# Nanobody substitutions against Plant SNARE 13-like

The target is Plant SNARE 13-like, from Mesangiospermae.

Target sequence: MASELQMSPQLEQIDGEIHDNFRALANGFQKLDKIKDPNRQSKQLEELTGKMRECKRLIKEFDRELKDEESGNSPEINKQLNERKQSLIKELNSYVALRKTYMSSLGNKRVELFDMGPGGSDPAAEDNVQMASCEI

Starting nanobody, numbered sequentially along the chain: QVQLQESGGGLVQPGGSLRLSCAASGSDFPLYQMGWYRQAPGKQREQVATIMGLTVTDYADSVKGRFTISRDNAKNTVYLQMNSLKPEDTAVYYCNARRLLGGRGSVDSWGQGTQVTVSS

Predicted complex (target, then binder):
């Protein structure tokens, strides 16, 4: 379809920031694949976690702006913007899932504590994963 | 493990278009970096395009602006739309699926390839 969705300047800026973060995440995971030292892997994963948190905040900002503009848009435009939001959430969730895989591969290291799911030893690790997955 | 099956190759005149498809079997398709590679006779296999997630794409310089990679995670399929084809694009095109394993290296899966021939 058209590669262009009609968006306000505010939505365009937020969307662009999200895509910049997606490229950083993609590049960072590709870089992580080449790192063999567990300490450097952990540092890279921590940086990627920060990017995921930023993406989540930006998607919330996108949703807030979308809702502020809703009454001024046609129903078709609002539907397309909501589909865009869902696409952004799906892409973030794919990186969250990939991070979970990498944290499991790190085994019993300290950074692994940030990746443990329910029943893990660090509640802060749950915040990183679940917060990224909770929004629709 | 993922199994890959390419389709859509064929003979086309210069300036023409083709759309390659690669159907993947197996679970976890959204977690794979998908890609298209090509190999002409007597040459090494080269990257043509890759896609990570839904939107992060990279292209070889020789195909930028003419080729587009995309994927449909609901159909477990990746596509390569090839426009403005040139004789230099003649090659066997291979689908690649790479699952990144964090510090243990990646696992690549390859299709059998599909022939694309561009000649008058």
């Amino acid at each position: 379809m058209a590669s262009e969705l009609q968006m306000s300047p505010q939505l365009e800026q937020i969307d662009g920031e999200i895509h910049d973060n997606f490229r950083a995440l993609a590049n960072g995971f590709q870089k992580l694949d080449k790192i063999k030292d567990p300490n450097r892997q952990s540092k890279q994963l921590e940086e990627l976690t920060g990017k995921m948190r930023e993406c989540k905040r930006l998607i919330k900002e996108f949703d807030r702006e979308l809702k502020d503009e809703e009454s001024g848009n046609s129903p078709e435009i609002n539907k397309q913007l909501n589909e865009r939001k869902q696409s952004l959430i799906k892409e973030l969730n794919s990186y969250v899932a990939l991070r979970k895989t990498y944290m499991s591969s790190l085994g019993n290291k300290r950074v692994e504590l940030f990746d443990m799911g329910p029943g893990g030893s660090d509640p802060a690790a749950e915040d990183n994963v679940q917060m990224a997955s909770c929004e629709i | 493990q993922v199994q890959l099956q390419e389709s859509g190759g064929g003979l086309v005149q210069p300036g023409g278009s083709l759309r390659l498809s690669c159907a993947a079997s197996g679970s976890d398709f959204p977690l794979y970096q998908m890609g298209w590679y090509r190999q002409a006779p007597g040459k090494q296999r080269e990257q043509v395009a890759t896609i990570m997630g839904l939107t992060v794409t990279d292209y070889a310089d020789s195909v930028k602006g003419r080729f587009t990679i995309s994927r449909d995670n609901a159909k477990n399929t990746v596509y390569l739309q090839m426009n403005s084809l040139k004789p230099e694009d003649t090659a066997v095109y291979y689908c690649n699926a790479r699952r990144l394993l964090g510090g243990r290296g990646s696992v690549d899966s390859w299709g059998q390839g599909t022939q694309v021939t561009v000649s008058s």

All structures and binding effects described here come from a prediction model, not from laboratory measurements.

## Mutant 1: binder positions 58, 100 and 101

Glutamate in place of Asp58, proline in place of Leu100 and glutamine in place of Leu101 are together predicted to impair binding severely. Originally, Asp58 forms a salt bridge with target Arg23, Leu100 rests against target Asp33, and Leu101 grazes the target. The mutant has no reliable placement, and no single substitution can be blamed.

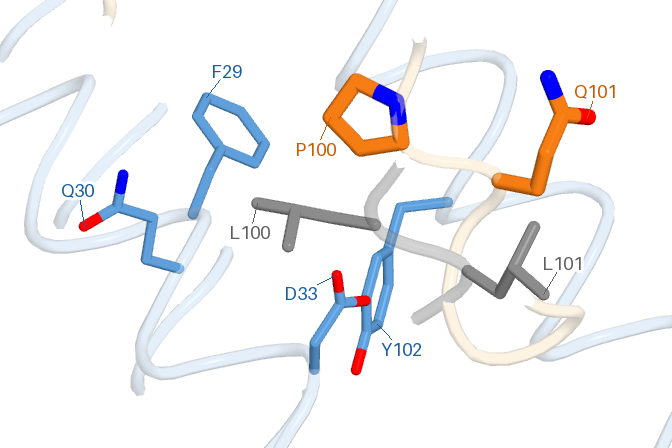
Proline at binder position 100 and glutamine at 101 near target Phe29, Gln30, Asp33 and Tyr102, with old side chains gray, new ones orange and target residues blue. Only one of the repeated predictions is pictured each time, with dashes for its possible hydrogen bonds; the text counts only contacts that most of the models share.

## Mutant 2: binder position 33

Arginine in place of Gln33, in CDR1, is predicted to improve binding. Both side chains only brush target Gln30, so the contacts do not explain the gain. This mutant becomes the best design so far.

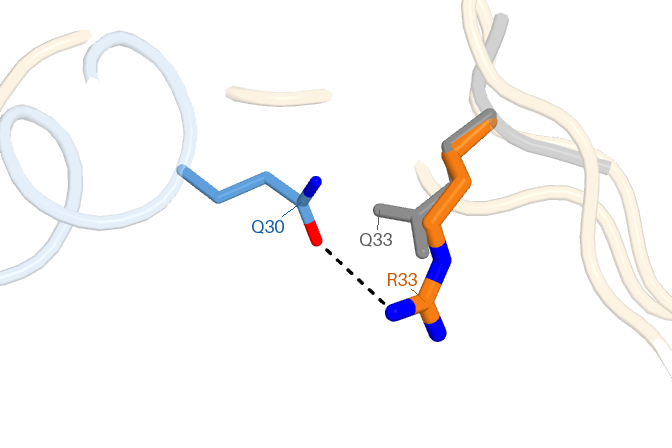
Arginine in place of binder Gln33, beside target Gln30.

## Mutant 3: binder position 31

With serine in place of Leu31, the nanobody is less likely to bind, by the model. Leucine lies against target Ala97 and Leu98, whereas serine makes no lasting contact. A small polar side chain probably leaves this hydrophobic patch uncovered, and Leu31 stays.

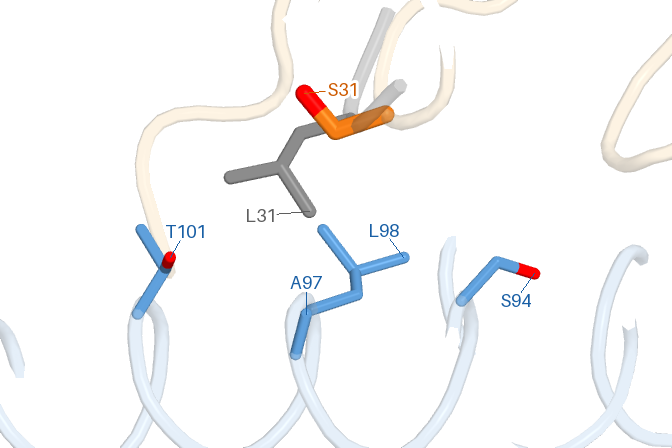
Serine in place of binder Leu31, with target Ser94, Ala97, Leu98 and Thr101.

## Mutant 4: binder position 31

Alanine in place of Leu31 is predicted to destabilize the complex. It is nonpolar, but keeps only a faint contact with target Leu98. Together with serine, this suggests that the position needs reach as well as hydrophobicity, so leucine is kept.

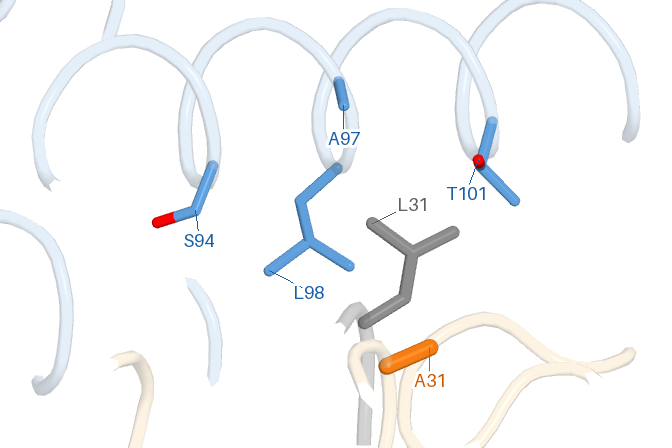
Alanine in place of binder Leu31, with target Ser94, Ala97, Leu98 and Thr101.

## Mutant 5: binder position 54

Aspartate in place of Leu54, in CDR2, is predicted to impair binding. Leucine leans on target Lys90 and Glu91, and its backbone hydrogen-bonds to Glu91. Aspartate holds none of these contacts and the nanobody docks differently, perhaps because its negative charge repels Glu91. Leu54 remains.

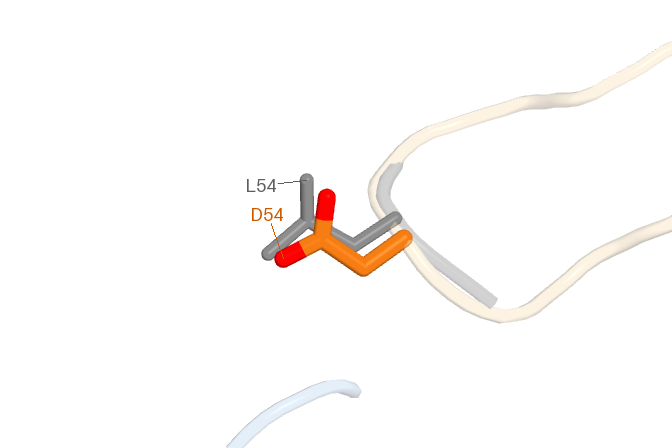
Aspartate in place of binder Leu54, with the old binder overlaid on the new pose and no target residue near enough to draw.

## Mutant 6: binder position 106

Tyrosine in place of Ser106, in CDR3, makes the nanobody far less likely to bind, by the model. The serine's backbone hydrogen-bonds to target Asp33, while the mutant cannot be placed with confidence. The large ring may disturb the loop shape that allows this bond, and serine stays.

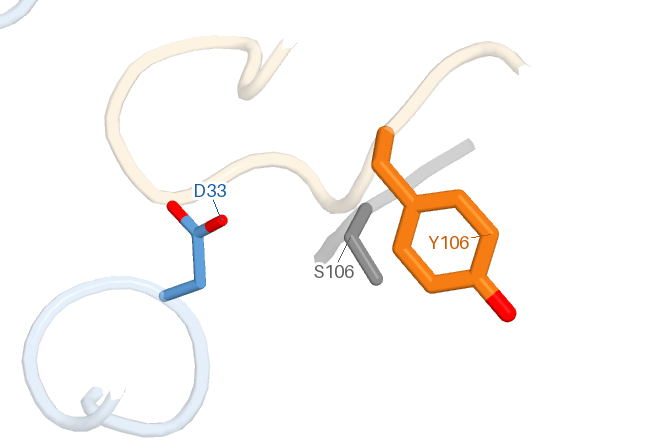
Tyrosine in place of binder Ser106, near target Asp33.

## Mutant 7: binder positions 58, 100 and 105

Asparagine in place of Asp58, proline in place of Leu100 and serine in place of Gly105 are predicted to destabilize the complex greatly. The original residues respectively pair with target Arg23, rest on Gln30 and graze Asp33. No dependable pose remains. Asparagine removes the salt bridge's negative charge and proline restricts the backbone, but their effects cannot be separated here. All three substitutions are dropped.

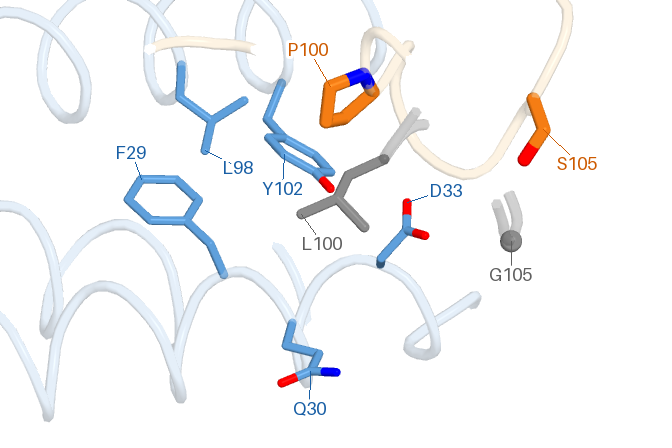
Proline at binder position 100 and serine at 105, with target Phe29, Gln30, Asp33, Leu98 and Tyr102.

## Mutant 8: binder position 53

Histidine in place of Gly53 is predicted to impair binding sharply. Glycine sits in light contact with target Glu91, Ser94 and Tyr95, and with histidine the docking becomes uncertain. There may be no room for a ring so close to the helix, and glycine is retained.

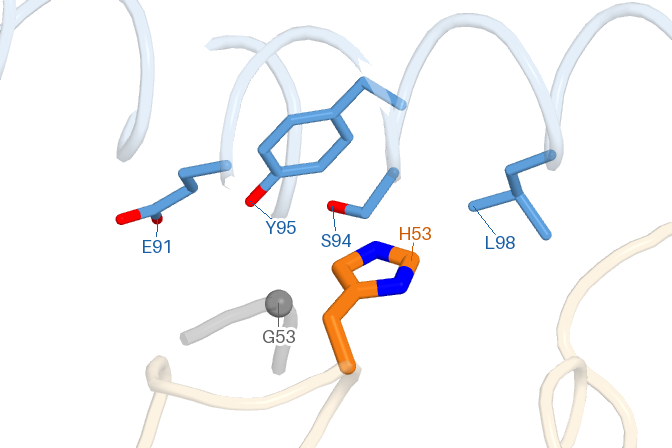
Histidine in place of binder Gly53, facing target Glu91, Ser94, Tyr95 and Leu98.

## Mutant 9: binder position 53

With isoleucine in place of Gly53, the nanobody is much less likely to bind, by the model, and again has no reliable placement. A polar ring and a branched hydrocarbon fare alike, suggesting that glycine matters for its small size or backbone freedom. Gly53 stays.

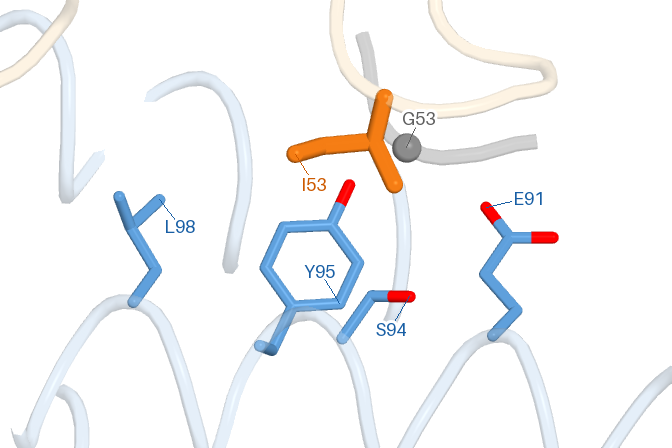
Isoleucine in place of binder Gly53, facing target Glu91, Ser94, Tyr95 and Leu98.

## Mutant 10: binder position 104

Glycine in place of Arg104 leaves predicted binding essentially unchanged. Arginine has no persistent target contact. Glycine forms a hydrogen bond between its backbone and that of target Asp33, and binder Ser106 gains a bond to the same residue. These additions bring no clear benefit, and the mutant is not adopted.

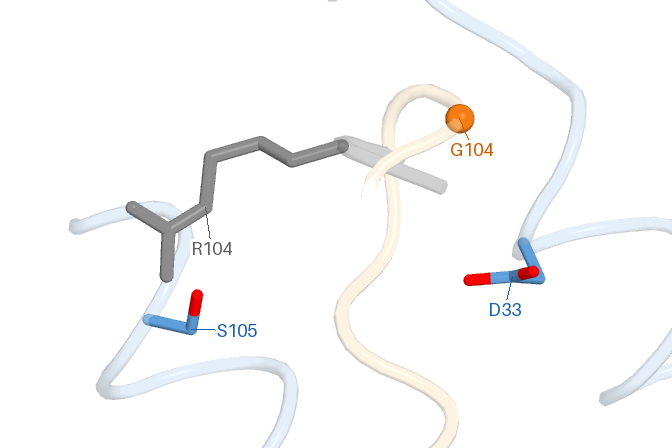
Glycine in place of binder Arg104, with target Asp33 and Ser105.

## Mutant 11: binder position 52

Tryptophan in place of Met52 is predicted to destabilize the complex markedly. Methionine rests on target Ala26 and Gln30. Tryptophan contacts Ala26, Tyr95 and Leu98 and hydrogen-bonds to Tyr95, but its neighbors suffer: binder Leu54 stops packing against Glu91, Val56 loses Phe22, and Thr57 loses its backbone bond to Arg23. The rigid ring seems to displace CDR2, so Met52 is kept.

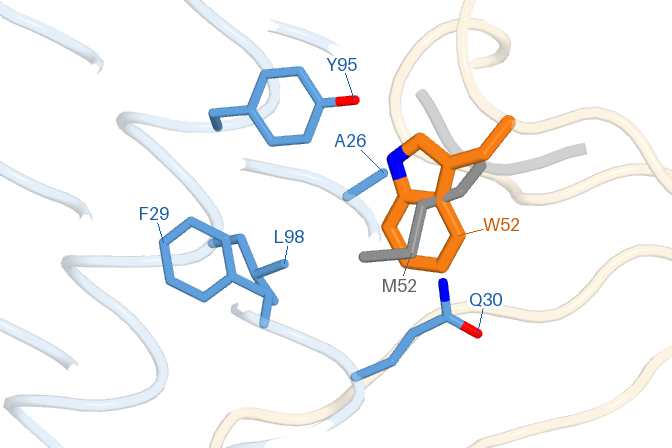
Tryptophan in place of binder Met52, among target Ala26, Phe29, Gln30, Tyr95 and Leu98.

## Mutant 12: binder positions 98, 100 and 104

Lysine in place of Arg98, glycine in place of Leu100 and glycine in place of Arg104 are together predicted to improve binding. Positions 98 and 104 make no sustained target contact before or after. Position 100 gives up packing on target Gln30 and only skims Asp33 and Tyr102.

Binder Arg33 now lies against Gln30 and hydrogen-bonds to the backbone of target Ala26, while binder Met52 loses Gln30 and Leu101 loses a backbone bond to Asp33. Removing leucine may make room for Arg33, although that substitution is not tested alone. All three carry forward in the best design so far.

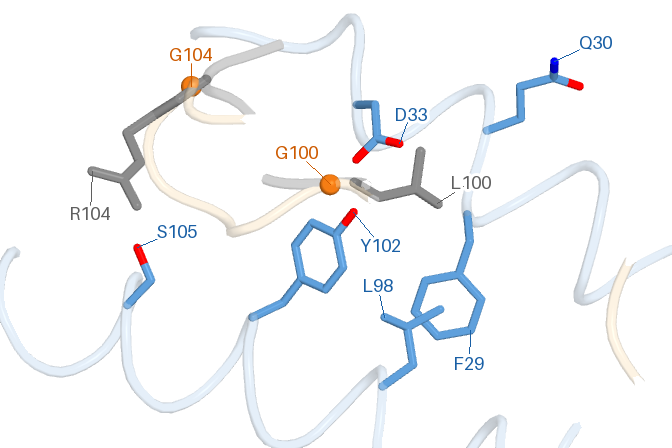
Glycines in place of binder Leu100 and Arg104, with target Phe29, Gln30, Asp33, Leu98, Tyr102 and Ser105.

## Mutant 13: binder position 56

Tryptophan in place of Val56 is predicted to impair binding heavily. Valine nestles against target Phe22, Arg23 and Ala26, whereas the mutant finds no trustworthy pose. This site probably suits a compact hydrophobic group and cannot accommodate an indole ring. Valine stays.

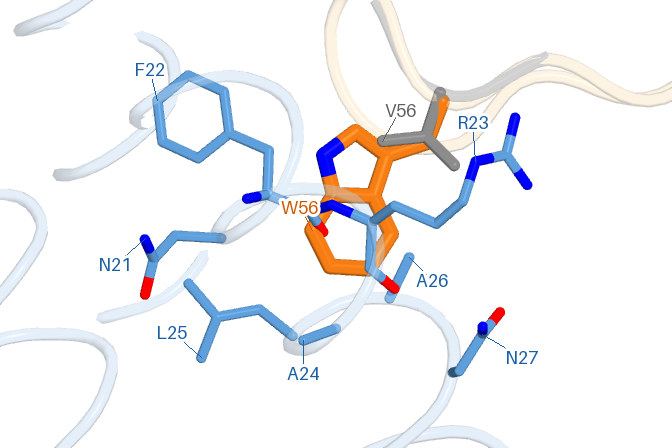
Tryptophan in place of binder Val56, overlaid on the earlier design's pose beside target Phe22, Arg23 and Ala26.

## Mutant 14: binder position 100

Tyrosine in place of Gly100 makes the nanobody far less likely to bind, by the model. Glycine only skims target Asp33 and Tyr102, while tyrosine packs against Tyr102. That closer contact does not explain the loss, though the ring may crowd the loop. Gly100 remains.

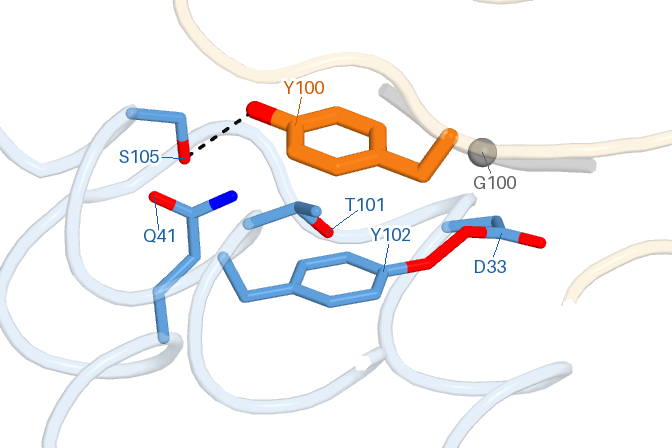
Tyrosine in place of binder Gly100, with target Asp33, Gln41, Thr101, Tyr102 and Ser105.

## Mutant 15: binder position 102

Aspartate in place of Gly102 has little effect on predicted binding. Glycine lightly touches target Tyr102 and Ser105. Aspartate rests against Tyr102 and Ser104 and hydrogen-bonds to Ser104, Ser105 and the backbones of Met103 and Ser104. The cost of stripping water from a charged group may offset these bonds, and glycine is retained.

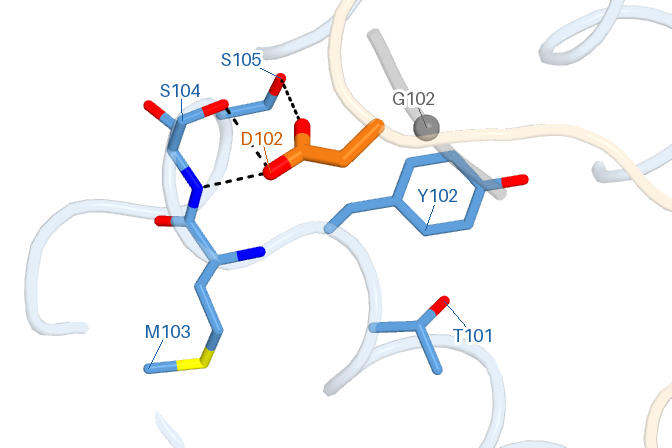
Aspartate in place of binder Gly102, with target Tyr102, Met103, Ser104 and Ser105.

## Mutant 16: binder position 55

Serine in place of Thr55 is predicted to stabilize the complex. Both residues hydrogen-bond to target Glu91 through backbone and side chain, but only threonine also packs against it. The hydroxyl therefore seems to be the useful part, although the contacts do not show why losing the methyl helps. Serine is carried forward.

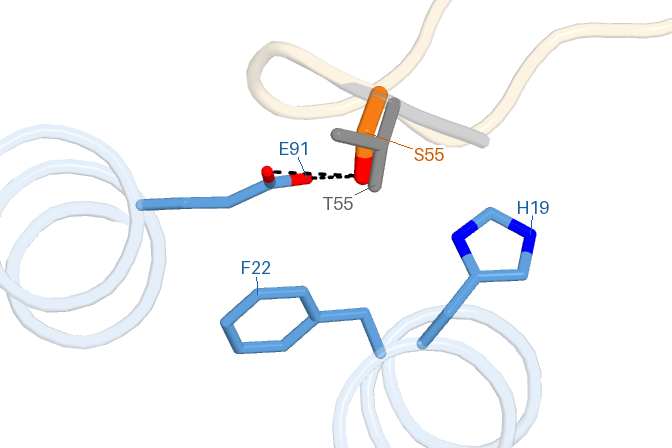
Serine in place of binder Thr55, with target His19, Phe22 and Glu91.

## The final design

Mutant 16 is the best overall, carrying Arg33, Ser55, Lys98, Gly100 and Gly104. Its interface is modelled with confidence, and it is predicted to bind far better than the starting nanobody.

Final sequence: QVQLQESGGGLVQPGGSLRLSCAASGSDFPLYRMGWYRQAPGKQREQVATIMGLSVTDYADSVKGRFTISRDNAKNTVYLQMNSLKPEDTAVYYCNAKRGLGGGGSVDSWGQGTQVTVSS

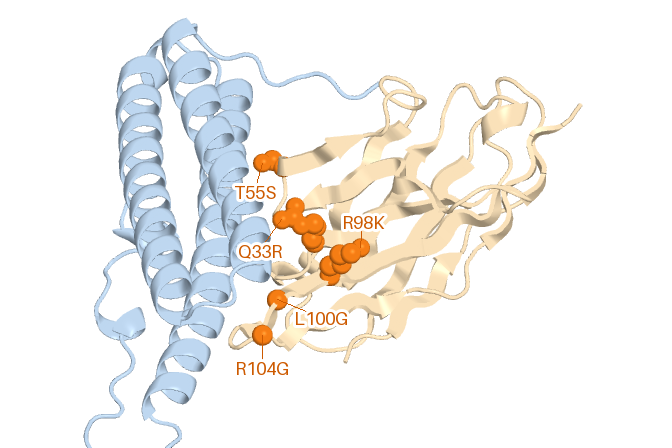
The whole final complex, with the target pale blue, the binder pale orange and side chains that differ from the start as orange spheres.

## What this target wants from a binder

The predictions favor a closely fitted CDR2 against the target's helices. Binder Met52 supplies a flexible hydrophobic side chain for Ala26 and Tyr95, Gly53 adds no bulk, and compact Val56 covers Phe22, Arg23 and Ala26. Target Glu91 takes packing from Leu54, backbone hydrogen bonds from Leu54 and Ser55, and a bond from Ser55's small hydroxyl side chain. Target Arg23 pairs with Thr57's backbone and with acidic Asp58.

In CDR1, the model favors a leucine-sized hydrophobe at 31 for target Ala97 and Leu98, and arginine at 33 to reach Ala26 and Gln30. In CDR3, it prefers glycine to tyrosine at 100, and Gly103's backbone bonds to target Ser105.

The predictions argue against shrinking binder position 31, placing aspartate at 54, or adding bulk at 52, 53, 56, 100 or 106. Extra contacts alone do not raise predicted affinity, especially when they come at the expense of those CDR2 already makes.